# Replacements in a nanobody against probable 2-phosphosulfolactate phosphatase

Target, probable 2-phosphosulfolactate phosphatase: MAPRIHMLTFLEGARAAVGAAVVIDVFRAFSLVPWALMRGARCVVPVRTEAEALDFRRRFPDVLLAGEREGKPLAGFDFGNSPTAIRGADLSGRVLIHRTSAGTQGLLAAIEAGAEPVLAGSFLTAGATVRYMNSLGVRDICLIAMGWNARDEALEDTLCADYLRARLSGEKPDFRAMRSRILDDPTGRRFFDPALPWFPEEDFDACIDLDLLDAAIIAVRDENYGIRLEAAQ

Starting nanobody, numbered sequentially along its chain: QVQLVESGGGLVQAGGSLRLSCAASGITISTFTSGWYRQAPGKERELVAGISSKGGTKYYADSVKGRFTISRDNAKNTVYLQMNSLKPEDTAVYYCAAKSGTGGISYYWGQGTQVTVSS

Structure prediction before any mutation:
Amino acid sequence: MAPRIHMLTFLEGARAAVGAAVVIDVFRAFSLVPWALMRGARCVVPVRTEAEALDFRRRFPDVLLAGEREGKPLAGFDFGNSPTAIRGADLSGRVLIHRTSAGTQGLLAAIEAGAEPVLAGSFLTAGATVRYMNSLGVRDICLIAMGWNARDEALEDTLCADYLRARLSGEKPDFRAMRSRILDDPTGRRFFDPALPWFPEEDFDACIDLDLLDAAIIAVRDENYGIRLEAAQ
Amino acid sequence: QVQLVESGGGLVQAGGSLRLSCAASGITISTFTSGWYRQAPGKERELVAGISSKGGTKYYADSVKGRFTISRDNAKNTVYLQMNSLKPEDTAVYYCAAKSGTGGISYYWGQGTQVTVSS
């Protein structure tokens, strides 16, 4: 029997998660994670607050911090939330502590709601996410579009959720058409807006690409960090 | 020192055309995301048109689609805005802006050029 697919949104949707969950944040949180892992990060650790991230640095001085508020890098952090900046770095063997306004909030909320497993979703891992979910044999799959600040619709997250739902249902969604819609929408326009330097245009292509990493990004418990994100084999 | 210098503004009758130019110096404009903003009196500055660093992606505000065309001449280090079928509501100061395409926080503004469309 095919699993029931729940299309949920925002932080409230994450708090209602059941079964297996994919928490989707395309611009930019969960497009950053695949790039970090490809640049050699041992894992990425999602946190809720700036204070939690700074506490991890105090306890583990060798960690790197990535984070944003309203798209802007946080003071004292090594990175903002730009996959382009991560793509240009060598993260070999390092742990990256990650705080964002929507993605990390929703991922941790879905875990607290009792969803298992919980995956970080984007277009970059879409095919691997589908394969991973199909292998589970679960009754319920939640696809959670986190949106802007975890409370407002973001077209890229909605379309990524639709893409995953379609693939899980045996359909052939049109990624190229979805990319064109995102490019024309205000959400994609930010990367081409000369007044918004913390949304560099290269981030658009770094996020809106299909199947860059052939691994799902799964949340697992960690003795030292609480929750870590890693590539599933 | 980076400069963006706009030219080509002026007074024009409704239905007319103007071409704005933004000559860049101190940067290579083809490595920047660039575009045009406008600000009418008492209103917030709004994005009018943008062009990607490689030039293949162009954006227009809904209010100007089909009437305005953004372009770039890399040899002249210049961004253009061709404005056709002008309307009184297009009256504004037009600003050129540019940002690094690669994730720096550097961005630049011109001083603006006035466009006035008379009825």

All structures and outcomes here are computed predictions, not measurements.

## T33K, Y59L and A97F

Where does the binder mutant with T33K, Y59L and A97F land relative to the starting design, our first reference?

It is predicted to land below it. With one replacement in each CDR and neither design placed reliably on the target, no contacts explain why.

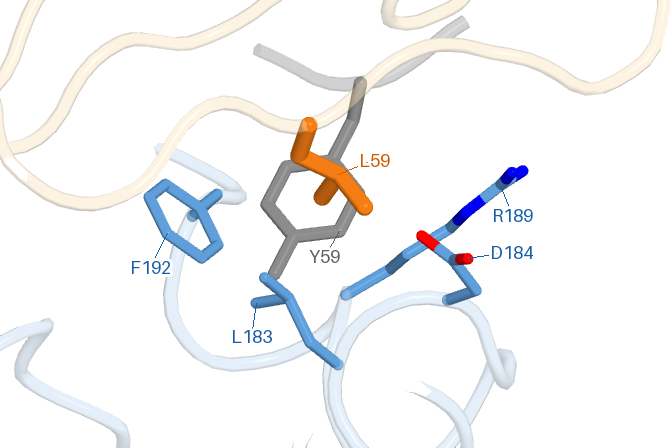
Y59L, with the old side chain gray, the new one orange, and target L183, R189 and F192 blue. Each close-up shows one of several predicted models, with close polar atoms joined by dashes; the discussion ignores those that don't recur across predictions.

## G103A, G104D and I105Y

Can G103A, G104D and I105Y be regarded as beneficial for engaging the target?

Yes, the predicted benefit is large, and this mutant becomes the reference. A credible binding arrangement emerges: in CDR3, A103 rests against target A85, while Y105 meets target P73, W198 and P200, rings that plausibly suit an aromatic partner. Binder D104 makes no consistent contact. No single replacement can take the credit.

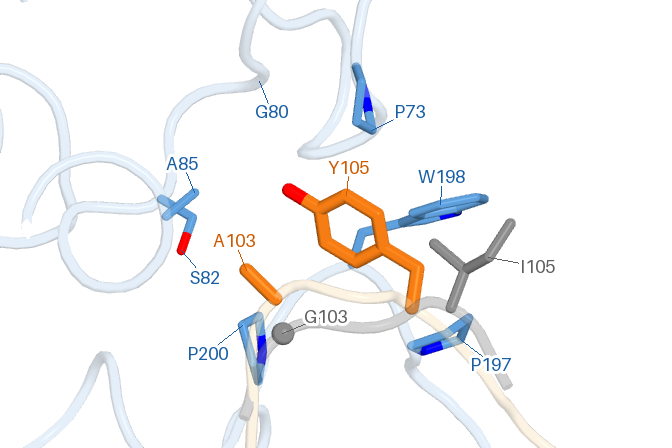
I105Y and G103A with target P73, A85, W198 and P200.

## T33K

Would swapping the reference for the T33K mutant improve our binder?

No, a major setback is predicted. In CDR1, T33 lies against target F192 and hydrogen-bonds to target E201. Lysine might seem a good partner for glutamate, yet the mutant has no reliable placement, perhaps because the longer side chain does not fit.

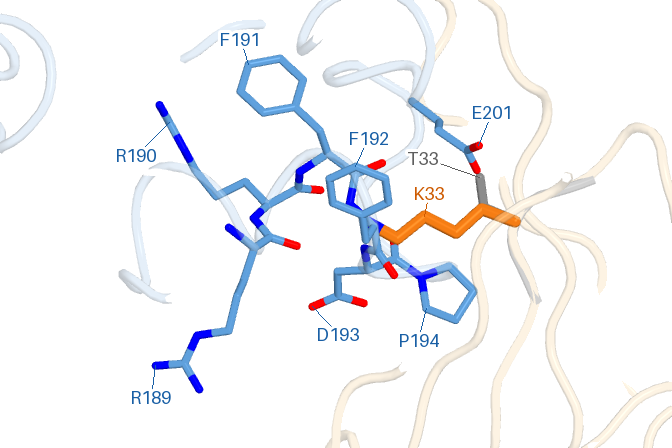
T33K laid onto the reference's pose, with target F192 and E201.

## G101A

What happens to affinity when G101A enters the binder?

Predicted affinity rises sharply, making this the reference. The CDR3 position keeps its backbone hydrogen bonds to the backbone of target E201 and E202, and now also packs against E201. Alanine's methyl group may both fill space and stiffen the loop.

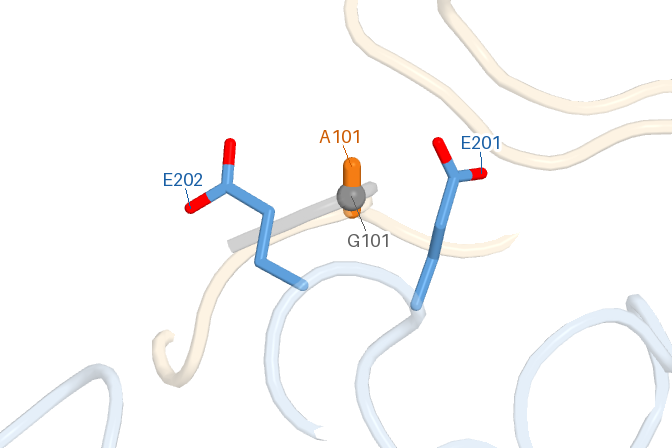
G101A with target E201 and E202.

## A101N, T102K and Y107W

Where does the mutant with A101N, T102K and Y107W stand against the reference?

Below it, by prediction. Binder N101 loses the backbone bond to target E201, K102 stays peripheral like the threonine before it, and W107 adds target A195 to the existing contact with P197. The lost bond may outweigh that extra packing.

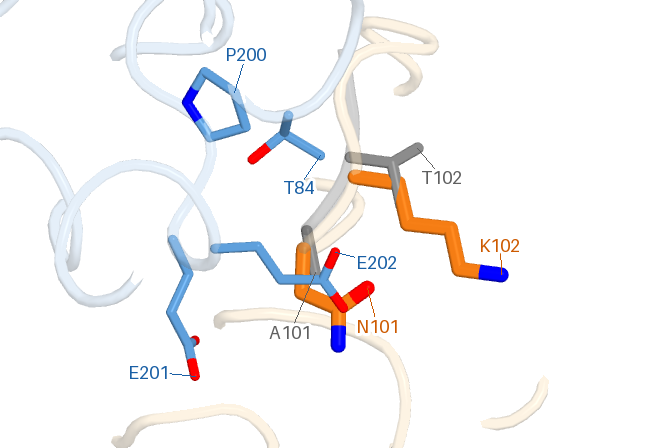
A101N and T102K with target P200, E201 and E202.

## S34H and S52Y

Do S34H and S52Y help the binder engage the target?

No, they are predicted to be very detrimental. In CDR1, H34 gives up serine's faint contact with target P194. In CDR2, Y52 reaches target F191 and E201 as well as F192, but binder Y105 loses target P200. The added bulk may shift the binder.

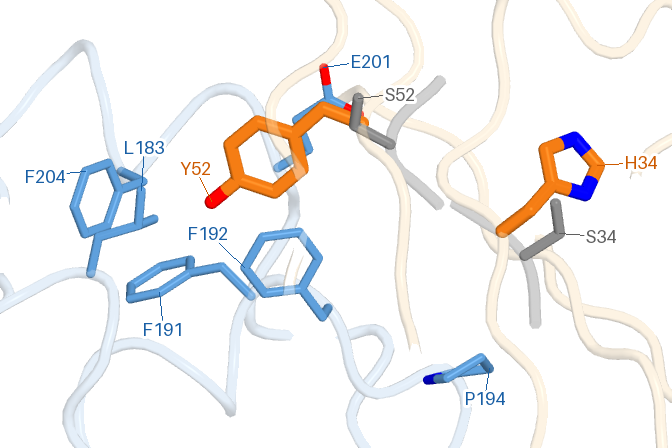
S52Y and S34H with target F191, F192, P194 and E201.

## G50S, S52K and Y59V

Would adopting G50S, S52K and Y59V in CDR2 improve on the reference?

No, the modelled setback is large. Binder S50 gains a hydrogen bond to the target F192 backbone, and K52 a salt bridge to target D205. However, K52 also approaches the target's positive R179, and V59 loses tyrosine's packing against F192. These costs may dominate.

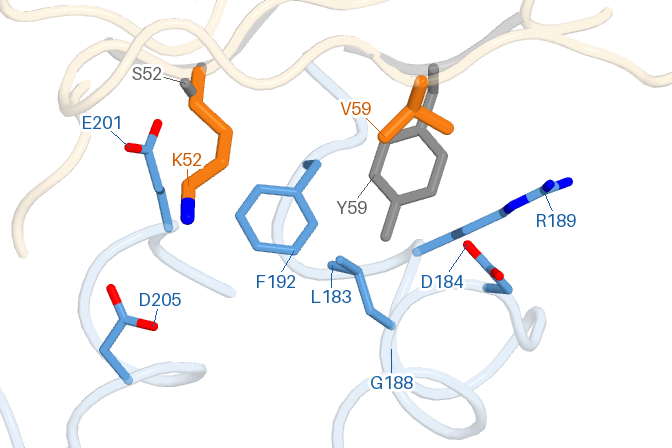
S52K and Y59V with target R189, F192, E201 and D205.

## S34Q, G50R and Y59W

How does affinity respond to S34Q, G50R and Y59W?

Predicted affinity falls steeply. Binder Q34, like serine, only grazes target P194. Binder R50 now presses against target F192, while W59 keeps target R189 but loses F192. Framework Y37 also changes contacts, suggesting that the larger residues disturb the fit.

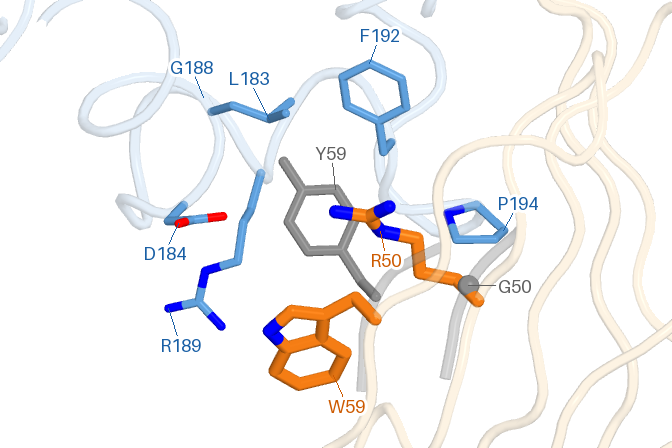
Y59W and G50R with target R189, F192 and P194.

## G35S and A98G

Where do G35S and A98G leave the binder relative to the reference?

Far below it in the prediction. Both original residues, in CDR1 and CDR3 respectively, merely brush target P194. The mutant cannot be placed with confidence, so contacts leave the cause open.

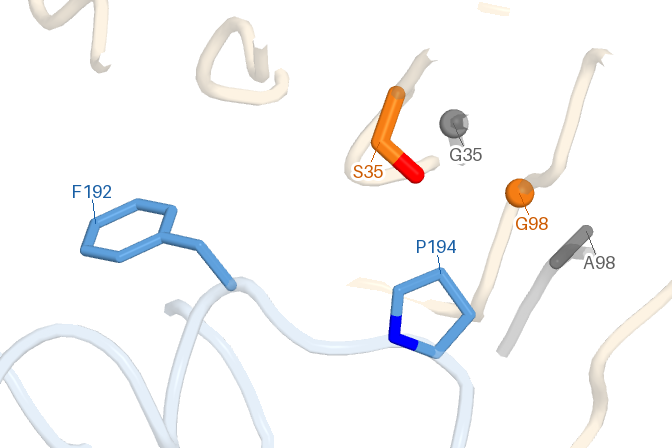
G35S and A98G with target F192 and P194.

## T102S and Y107Q

Can T102S and Y107Q be considered beneficial?

Yes, a benefit is predicted, and both join the reference. In CDR3, S102 hydrogen-bonds to target E202, which threonine only skimmed. Binder Q107 retains tyrosine's packing on target P197, adds A195, and hydrogen-bonds to the backbone of P194 and A195. Either replacement, or both, may help through these polar contacts.

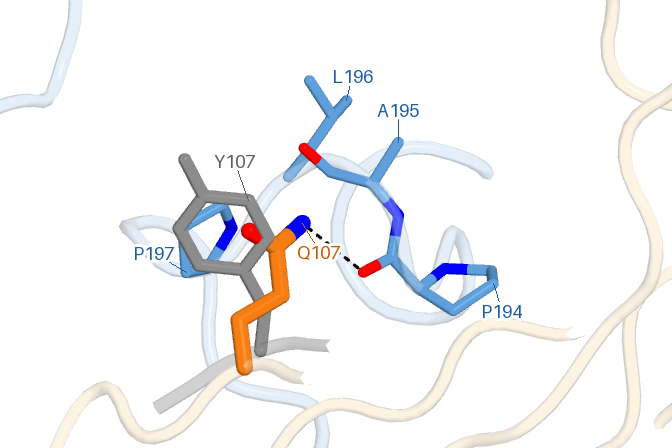
Y107Q with target P194, A195 and P197.

## S52D, S53H and Q107N

Would switching to the mutant with S52D, S53H and Q107N be an improvement?

No, a large setback is expected. Binder D52 keeps target F192 but brings negative charge near target E201, while binder H53 preserves serine's hydrogen bonds to that glutamate. The binder's shorter N107 loses target A195. Repulsion and reduced reach are both plausible causes.

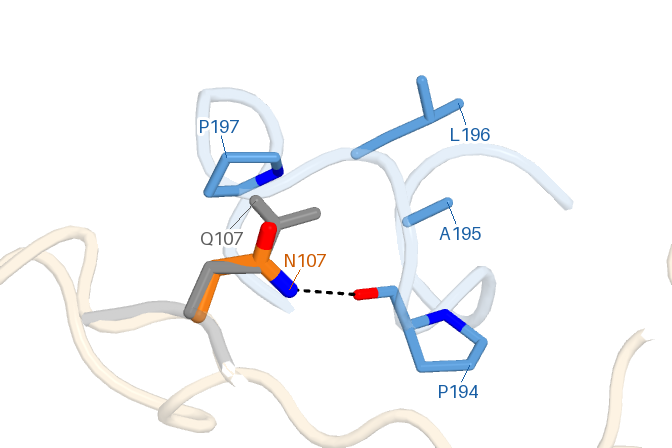
Q107N with target P194, A195 and P197.

## Y59F

What does Y59F do to affinity?

Predicted affinity holds about steady, so the reference keeps Y59. Removing the hydroxyl trades a hydrogen bond to the target L183 backbone for packing on that residue, while the ring still meets target R189 and F192. The hydroxyl appears dispensable.

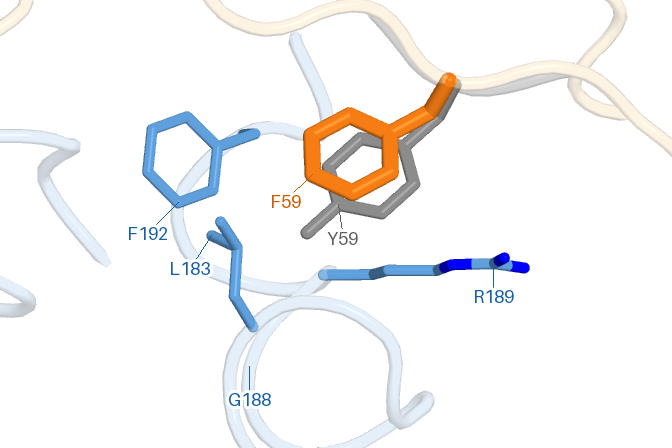
Y59F with target L183, R189 and F192.

## T33G, S34G and G35T

Where does the CDR1 mutant with T33G, S34G and G35T land?

Its predicted place is far below the reference. Binder G33 loses threonine's hold on target F192 and E201, and G34 hardly reaches E201. Although binder T35 picks up F192, framework Y37 loses target D193 and A195. Either set of losses could contribute.

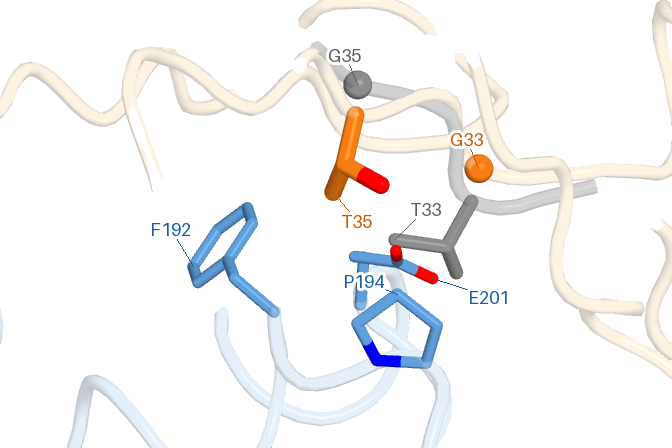
T33G and G35T, with the old binder laid onto the new pose, beside target F192, P194 and E201.

## T33D and S102K

Are T33D and S102K beneficial for engagement?

No, they are modelled as strongly detrimental. Binder D33 still meets target F192, but puts a like charge beside target E201 where threonine offered a hydrogen bond. Binder K102 forfeits serine's bond to target E202, with no salt bridge in return.

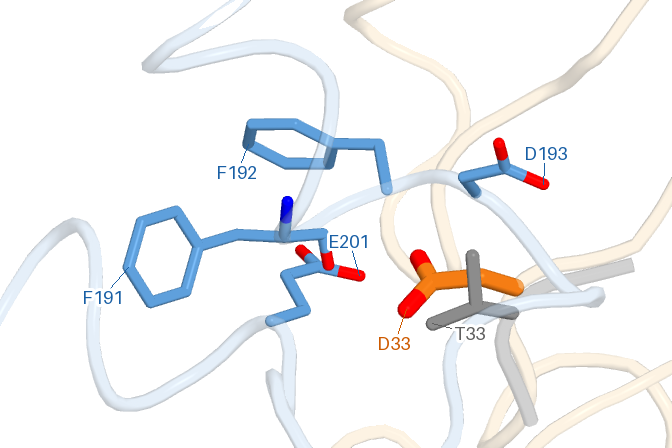
T33D with target F192 and E201.

## A97N and Q107N

What happens to affinity with A97N and Q107N in CDR3?

Computed affinity drops greatly. Binder N97 keeps alanine's packing on target P194 and adds a hydrogen bond to the A195 backbone, while binder N107 loses both bonding and packing with A195. The new bond apparently does not compensate.

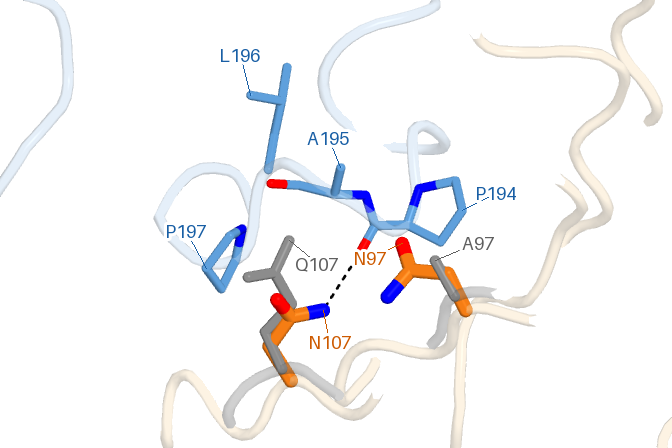
Q107N and A97N with target P194, A195 and P197.

## What does this target want from a binder?

The best design overall, predicted to be far better than the start, carries G101A, T102S, G103A, G104D, I105Y and Y107Q.

Its sequence: QVQLVESGGGLVQAGGSLRLSCAASGITISTFTSGWYRQAPGKERELVAGISSKGGTKYYADSVKGRFTISRDNAKNTVYLQMNSLKPEDTAVYYCAAKSASADYSQYWGQGTQVTVSS

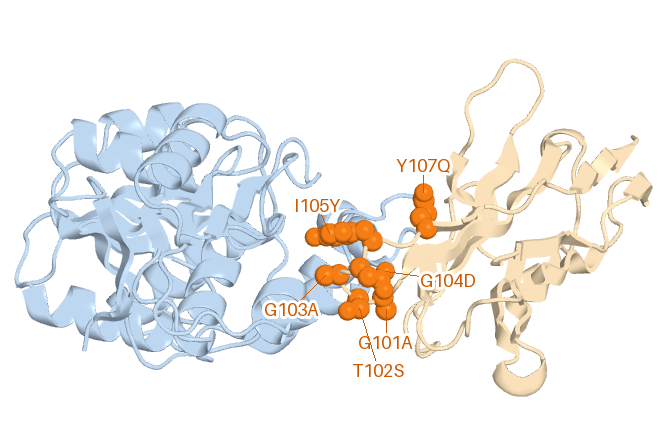
The final complex, with the target pale blue, the binder pale orange and side chains differing from the start as orange spheres.

The predictions favor a CDR3 with alanine at 101 against target E201, the only gain isolated to one replacement. In combinations, they favor serine at 102 for target E202, alanine at 103 for T84 and A85, tyrosine at 105 for P73, W198 and P200, and glutamine at 107 for the P194 and A195 backbone. Binder K99, never replaced, bonds extensively to the target backbone, while framework Y37 and W109 pack against target A195.

Around target F192 and E201, they favor small hydroxyl residues at binder positions 33, 52 and 53, and tyrosine or phenylalanine at 59. They disfavor lysine at 33 and, judging only from combined replacements, acids near target E201, bulk at binder positions 34, 50 and 52, lysine at 102, and a shorter amide at 107.